# Designing a minibinder for a DUF4440 protein

The target is a DUF4440 domain-containing protein from Colwelliaceae.

Target sequence: MKNFLKLAVFIFCSSSPAYANEQALAELDAYWAEAERAVLEGDFAAYKASYHEDAILVSGFKNVSYPIANALARWQQGFDDTKDGKITASVEFRFSKRFHDQTTAHETGLFFYSTTDENGNKSDFIAHMDALLVKKSGKWVMMMEFQKSQASQAQWDALM

Starting binder: DDFFAFFADADDDDDDDDEGEQKVSKKAAKRLLKIVKKLYKRNKKQNKEHIEFLFQWLLFMFKQHGFPDLYKELIKFIDENGVKVEEFQ

Backbone model:
Amino acid sequence: MKNFLKLAVFIFCSSSPAYANEQALAELDAYWAEAERAVLEGDFAAYKASYHEDAILVSGFKNVSYPIANALARWQQGFDDTKDGKITASVEFRFSKRFHDQTTAHETGLFFYSTTDENGNKSDFIAHMDALLVKKSGKWVMMMEFQKSQASQAQWDALM
Amino acid sequence: DDFFAFFADADDDDDDDDEGEQKVSKKAAKRLLKIVKKLYKRNKKQNKEHIEFLFQWLLFMFKQHGFPDLYKELIKFIDENGVKVEEFQ
């Protein structure tokens, strides 16, 4: 009898915090999946909408920070060319650390970006990233995108 | 260095000198500071080093973009919370 009671209490205590954490991570996973879809389909409007209007891009390659609007302006042609079928593009995200509360998140990991140009030439790029996200009006949006440094295939594979 | 190309088809190895006109706004910097303070306060010790990295970067950015009031505010927050943070060079 004591073993069944201890098991029941253990299961109950485990489910509440794990359930809340699992739901928040599922919402963040959906955020990243939408970003992946928007890149793949060339959906610039949806991709732009994934950022807060005050979001910044931080480049660890150039040691600079600037408004995300500047990056979005540079990226738009690639999104339009993808949508028109002139090129292909895809991105995938994998995370090494993820923590959050109900309205803010800090996620650290890698992105794997792939393209094929009009001539069929392929290009891959893997980078370390940090993201700060906020929940605004029920929707997760990026506030800071930190593209830190180039990563290796081995580092990518390690985050399965 | 092609990392801008992953969301655009433009070649990004050219010199782009618009950085002075493309500064981070003080409004954006204030919002980032608020977010990082909130994340730190809710941190359960497990992510302390990770948040301390963000403090270092914010101090660097506030200095680089000329936000001395935000820089001083963040230094005060760091000191009040007993955090040791080295500045980036």
């Amino acid at each position: 009898m004591k073993n069944f009671l201890k098991l029941a209490v253990f299961i109950f205590c485990s489910s509440s915090p794990a359930y809340a954490n699992e739901q928040a991570l599922a919402e963040l996973d959906a955020y990243w999946a939408e970003a992946e879809r928007a890149v793949l389909e060339g959906d610039f409007a949806a991709y732009k909408a994934s950022y807060h209007e005050d979001a910044i891009l931080v480049s660890g390659f150039k040691n600079v920070s600037y408004p995300i609007a500047n990056a979005l302006a540079r990226w738009q042609q690639g999104f339009d060319d993808t949508k028109d079928g002139k090129i292909t593009a895809s991105v995938e995200f994998r995370f090494s650390k993820r923590f959050h509360d109900q309205t803010t998140a800090h996620e650290t990991g890698l992105f794997f970006y792939s393209t094929t140009d009009e001539n069929g030439n392929k290009s891959d790029f893997i980078a370390h990233m940090d993201a700060l996200l906020v929940k605004k009006s029920g929707k997760w949006v990026m506030m800071m995108e930190f593209q830190k440094s180039q990563a290796s295939q081995a580092q990518w594979d390690a985050l399965m | 260095d092609d990392f801008f190309a992953f969301f655009a088809d433009a070649d990004d190895d050219d010199d782009d000198d618009d950085e002075g006109e493309q500064k981070v706004s003080k409004k954006a910097a204030k919002r980032l500071l608020k977010i990082v303070k909130k994340l730190y306060k809710r941190n359960k010790k497990q992510n302390k080093e990770h948040i301390e990295f963000l403090f270092q970067w914010l101090l660097f950015m506030f200095k680089q973009h000329g936000f001395p009031d935000l820089y001083k505010e963040l230094i005060k927050f760091i000191d009040e919370n007993g955090v040791k943070v080295e500045e980036f060079q």

All structures and binding outcomes here are computed predictions, not measurements.

## Trial 1

Q: What do the binder mutations D9->N/K23->Y/V24->T/K38->L do?

A: Predicted affinity is far lower. In the starting binder, loop residue V24 packs against target I56, S65 and Y66, and helix residue K38 forms a salt bridge with target D101, which leucine cannot make. The mutant cannot be placed reliably, so the cause is unclear.

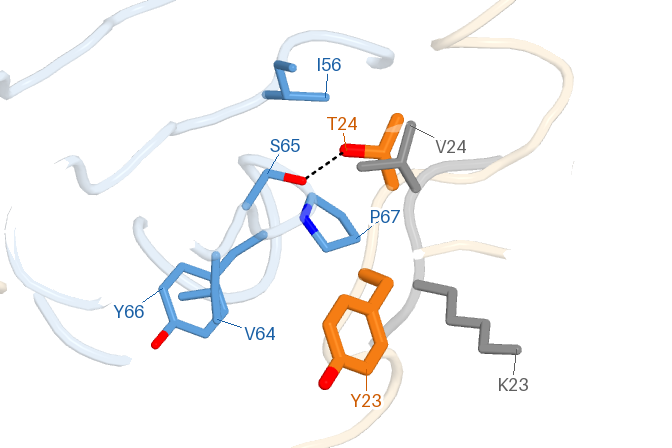
V24->T/K23->Y near target I56, Y66 and P67, with old side chains gray, new ones orange and target residues blue. Each close-up shows one of several predicted models, with close polar atoms joined by dashes; some don't hold up in repeat predictions, and the text doesn't count them.

## Trial 2

Q: How does F7->L/A8->S, in the binder's loop, fare?

A: It is predicted to be neutral. Leucine keeps phenylalanine's contacts with target W75 and F79 and adds V39, Y47 and Y113, while serine meets target F125. More contacts need not mean a better design.

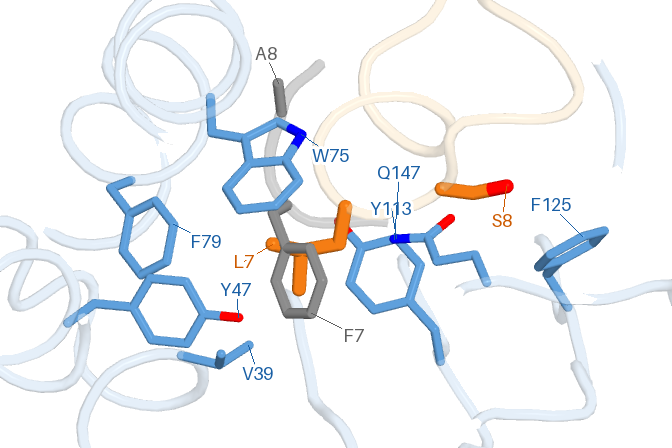
F7->L/A8->S with target Y47, W75, F79 and F125.

## Trial 3

Q: What follows from A28->K/R31->Y in the binder's helix?

A: The design is predicted to bind far worse. Tyrosine gives up arginine's salt bridge to target D54, and the new lysine forms one instead. The pose shifts, and binder K27 and K38 lose their salt bridges, perhaps because lysine needs more room than alanine.

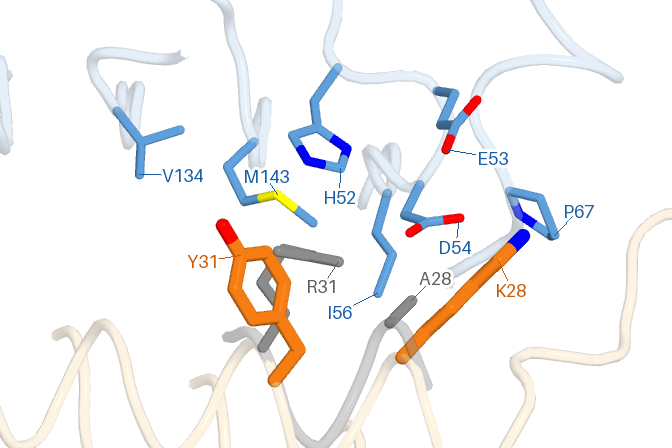
R31->Y/A28->K with target H52, D54 and M143.

## Trial 4

Q: Does Q22->G/M61->S change predicted affinity?

A: It stays about level. In the loop, glycine loses glutamine's hydrogen bond to target N70. In the helix, serine trades methionine's packing on target I56 and S65 for a hydrogen bond to S65. Neither original side chain appears essential.

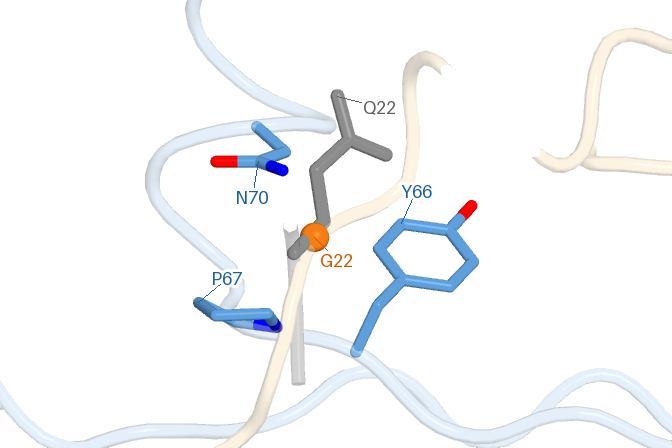
Q22->G with target Y66, P67 and N70.

## Trial 5

Q: What is the effect of F3->Y/A8->S/H50->F/L54->P?

A: Predicted affinity decreases. Binder position 3 leaves target F61 and F125, and position 50 only grazes target K97. Proline keeps the contact with target H106 but loses L132 and M144, and the pose moves. Proline disrupts helices, making it a plausible but unproven cause.

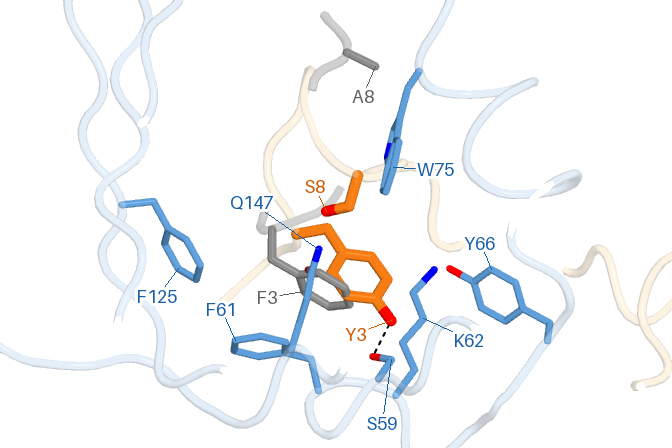
F3->Y/A8->S with target F61, W75 and F125.

## Trial 6

Q: How does the helix respond to R31->N/L32->Y?

A: The result is expected to be a weaker binder. The short asparagine loses the salt bridge to target D54 and hardly reaches M143. Tyrosine keeps leucine's packing on target I56 and M143 and hydrogen-bonds to their backbones, but the pose shifts and binder K38 loses its salt bridge.

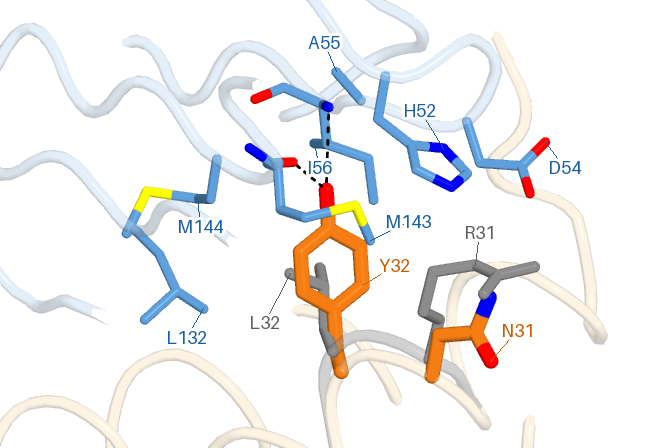
L32->Y/R31->N with target D54, I56 and M143.

## Trial 7

Q: What happens with Q22->F/L32->D/L39->V/I51->R?

A: Predicted affinity is much lower. Phenylalanine still lies against target Y66 and N70, without the hydrogen bond. Aspartate scarcely engages target I56 and M143, valine loses target A105, and arginine finds no steady partner. A charge facing that hydrophobic patch may contribute to the loss and the shifted pose.

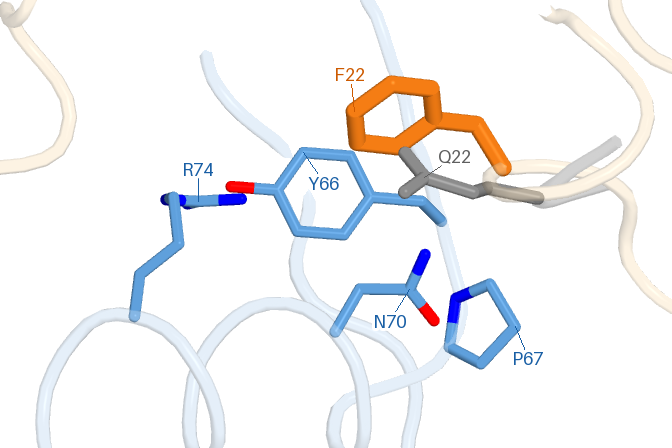
Q22->F with target Y66 and N70.

## Trial 8

Q: Where does A8->P/L32->Y/I35->L/F53->Y lead?

A: It is predicted to be deleterious. Proline makes no lasting contact, while the new helix residues add some: position 35 reaches target T104 and L132, and position 32 reaches target M144. Position 53 swaps target K148 for D130. Binder K27 and K38 lose their salt bridges, which may outweigh the gains.

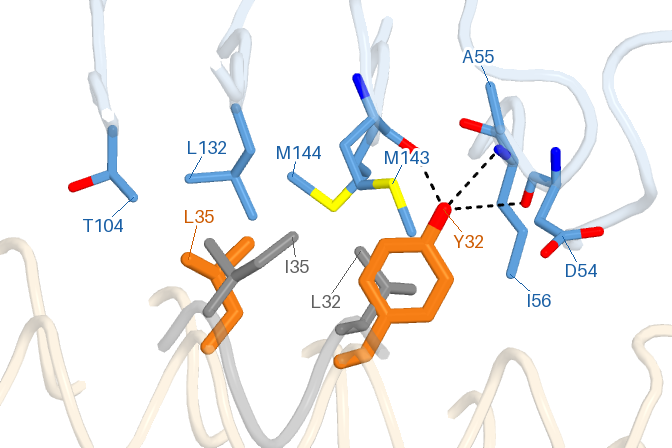
L32->Y/I35->L with target I56, L132 and M143.

## Trial 9

Q: What do the helix mutations R42->H/N47->L/H50->A/W57->L do?

A: The design is predicted to bind worse. Histidine reduces the salt bridge with target D101 to a hydrogen bond, and alanine leaves target K97 and T108. Position 47 stays on target F99, while the smaller residue at 57 trades target V58 for M144. The pose shifts, and no single cause is isolated.

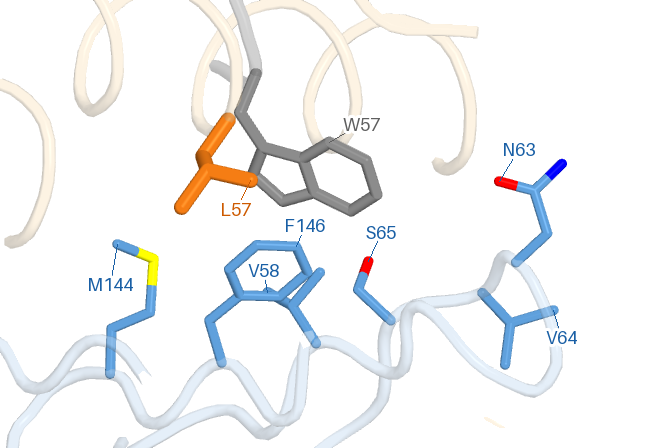
W57->L with target V58, M144 and F146.

## Trial 10

Q: How does F7->L/D9->E/N43->H/H50->D fare?

A: Predicted affinity increases, and this becomes the best design so far. Binder D9 had no steady partner, but the longer glutamate forms a salt bridge with target R74 and hydrogen bonds with Y66 and W75. In the helix, the new histidine packs against target F99 and H100, and aspartate pairs with positively charged target K97.

Leucine reaches the same nonpolar pocket as in trial 2. That trial was neutral, which suggests the other mutations matter, though the credit cannot be divided.

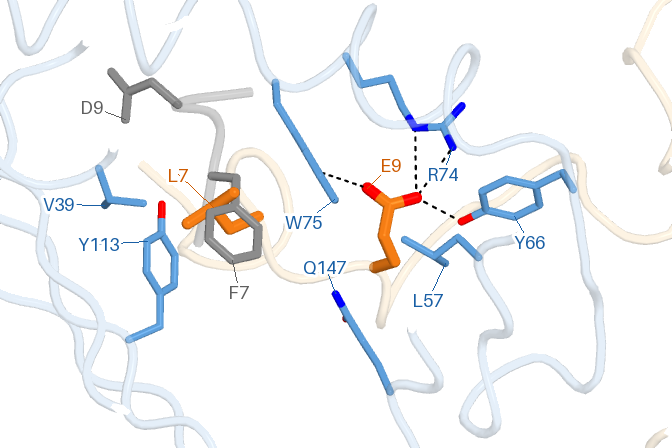
F7->L/D9->E with target Y66, R74, W75 and Y113.

## Trial 11

Q: With those four mutations kept, what does L7->H/D12->I/F53->Y/Q64->R do?

A: It is predicted to be neutral. Histidine loses target V39 and F79 but hydrogen-bonds to Y47, and isoleucine rests against target R74. Binder positions 53 and 64 keep their contacts with target F146 and N63, respectively. The pocket around position 7 seems to accept a polar ring.

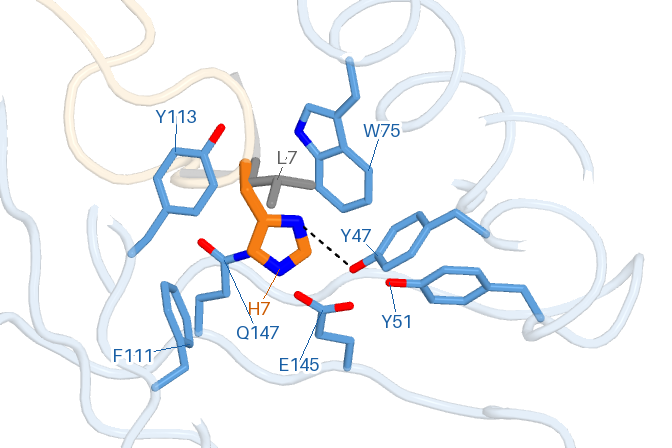
L7->H with target Y47, W75 and Y113.

## Trial 12

Q: What is the effect of F6->A/E9->R in the loop?

A: Predicted affinity is about the same. Alanine gives up phenylalanine's packing on target W75, G78, F79 and A89, and arginine loses glutamate's entire polar network. The contacts do not explain this tolerance, which cautions against crediting binder E9 alone for trial 10.

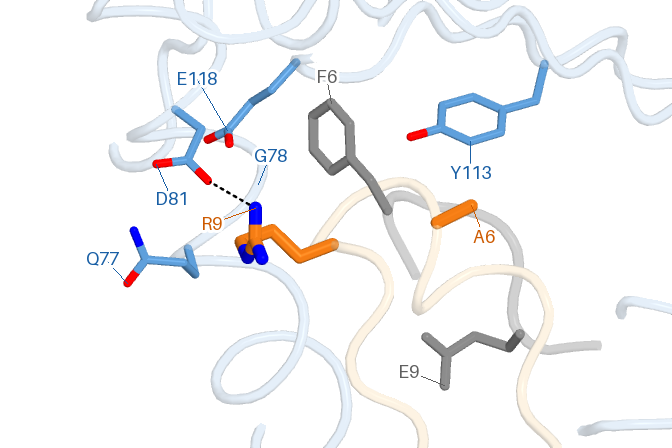
E9->R/F6->A with target G78 and Y113, the old binder laid onto the new pose.

## Trial 13

Q: Does F3->H/A10->E alter predicted binding?

A: Little changes in predicted affinity. Histidine only brushes target S123, where phenylalanine packed. Glutamate lies against target F61 and F125 as alanine did, so this loop position seems to tolerate a charge.

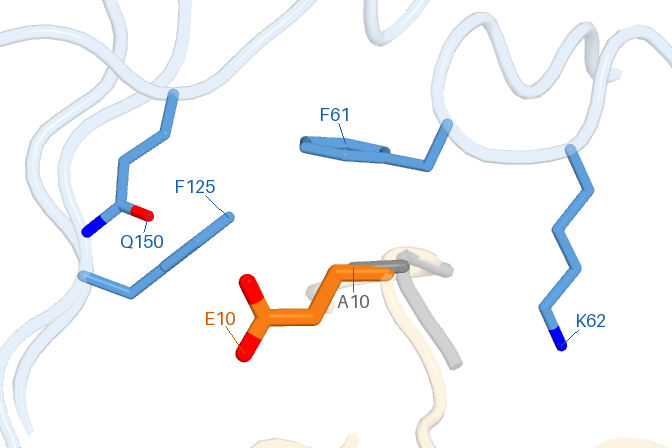
A10->E with target F61 and F125.

## Trial 14

Q: What follows from F6->M/A8->N?

A: The pair is predicted to be neutral. Of phenylalanine's partners, methionine keeps only target F79, while asparagine stays on target F125. As in trial 12, a ring at binder position 6 looks dispensable.

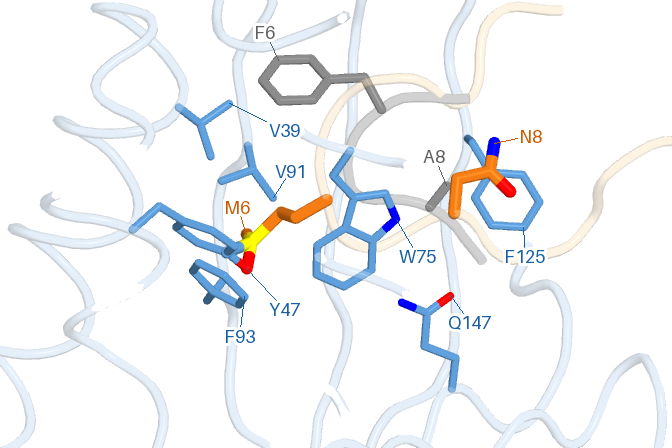
F6->M/A8->N with target W75 and F125, the old binder laid onto the new pose.

## Trial 15

Q: How does D1->N/Q46->Y compare with the best design so far?

A: It is predicted to bind about equally well. Binder position 1 stays clear of the target. In the helix, tyrosine keeps glutamine's contact with target F99 and adds a hydrogen bond to H106. Binder N47 loses its own bond to that histidine, so the changes may cancel.

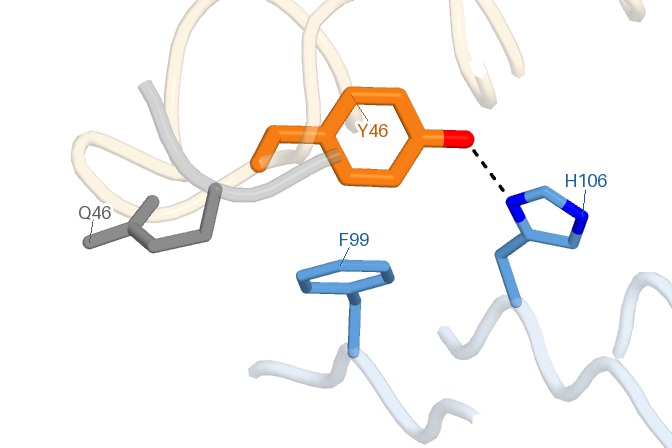
Q46->Y with target F99 and H106.

## Trial 16

Q: What happens with F6->H/A10->W/V24->M/L54->Y?

A: This is expected to be a far weaker binder. Histidine has no stable contact, tryptophan loses target F125, and methionine loses target S65 and Y66. Tyrosine keeps leucine's partners and adds hydrogen bonds to target H106 and D130. Position 6 has tolerated lost contacts before, so the bulkier residues at 10, 24 and 54 are likelier causes.

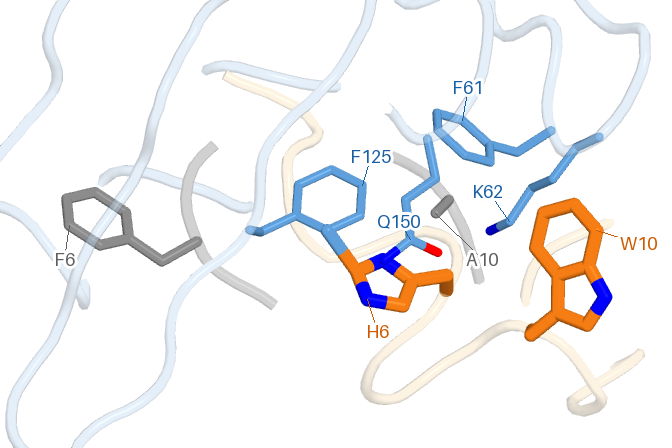
F6->H/A10->W with target F61 and F125, the old binder laid onto the new pose.

## Trial 17

Q: What does L32->Y/I35->L/K38->R/N47->R do to the helix?

A: Predicted affinity holds roughly steady. Tyrosine hydrogen-bonds to the backbone of target D54, I56 and M143, possibly offsetting losses: position 35 leaves target M143, position 38 loses all steady contact, and position 47 loses its bond to target H106. Losing the binder's K38 salt bridge is thus not always costly.

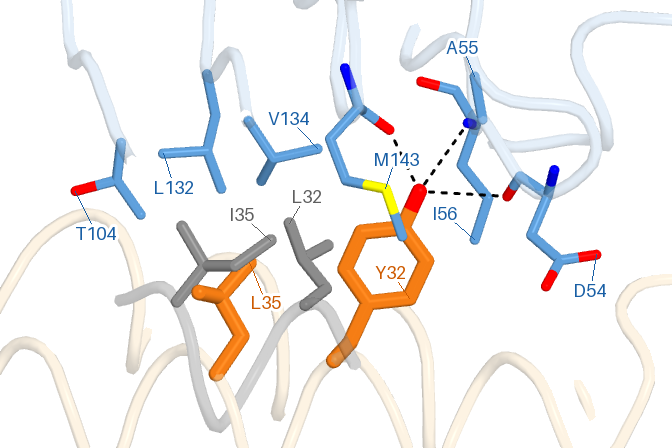
L32->Y/I35->L with target D54, I56, V134 and M143.

## Trial 18

Q: How does L7->I/R31->Y fare?

A: Predicted affinity is higher, and both mutations are kept. Isoleucine stays against target W75, F79 and Y113, exchanging V39 and Y47 for V91. Tyrosine gives up the salt bridge to target D54 but packs on V134 and M143, a nonpolar surface suited to a ring. R31->Y also appeared in trial 3, so that loss probably reflects A28->K or the different background. Neither mutation is tested alone.

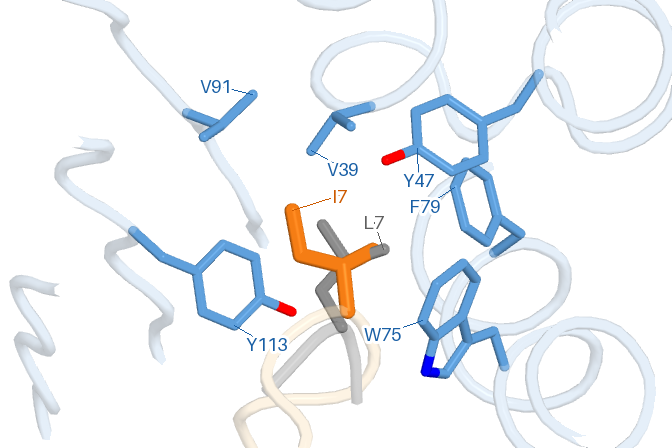
L7->I with target W75, F79, V91 and Y113.

## What the target wants

The best design overall carries F7->I/D9->E/R31->Y/N43->H/H50->D and is predicted to bind far better than the start, with a confidently modelled interface.

Final binder: DDFFAFIAEADDDDDDDDEGEQKVSKKAAKYLLKIVKKLYKRHKKQNKEDIEFLFQWLLFMFKQHGFPDLYKELIKFIDENGVKVEEFQ

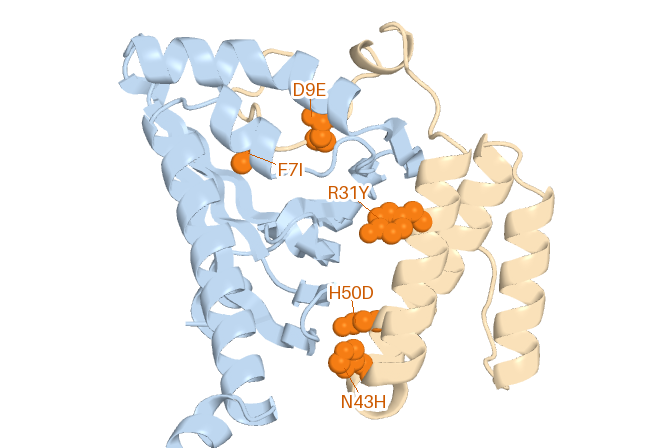
The final complex, with the target pale blue, the binder pale orange and side chains that differ from the start as orange spheres.

In the binder's loop, the predictions favor a medium-sized hydrophobic residue at 7, against target W75, F79 and Y113, and valine at 24, against target I56 and Y66. Glutamate at 9 fits target R74, although it appears replaceable, as do binder residues 3, 6 and 22.

Along the helix, they favor a small residue at 28 and nonpolar surfaces at 31, 32, 35, 54 and 57, covering target I56, L132, V134, M143, M144 and F146. Complementary charges accompany these: binder K27 with target D54, binder K38 and R42 with target D101, and binder D50 with target K97. Binder H43 packs on target F99.

The predictions argue against proline in the helix, a charge at 32, and added bulk at 10, 24, 28 or 54. Each of these was tried alongside other mutations, so each caution is an inference.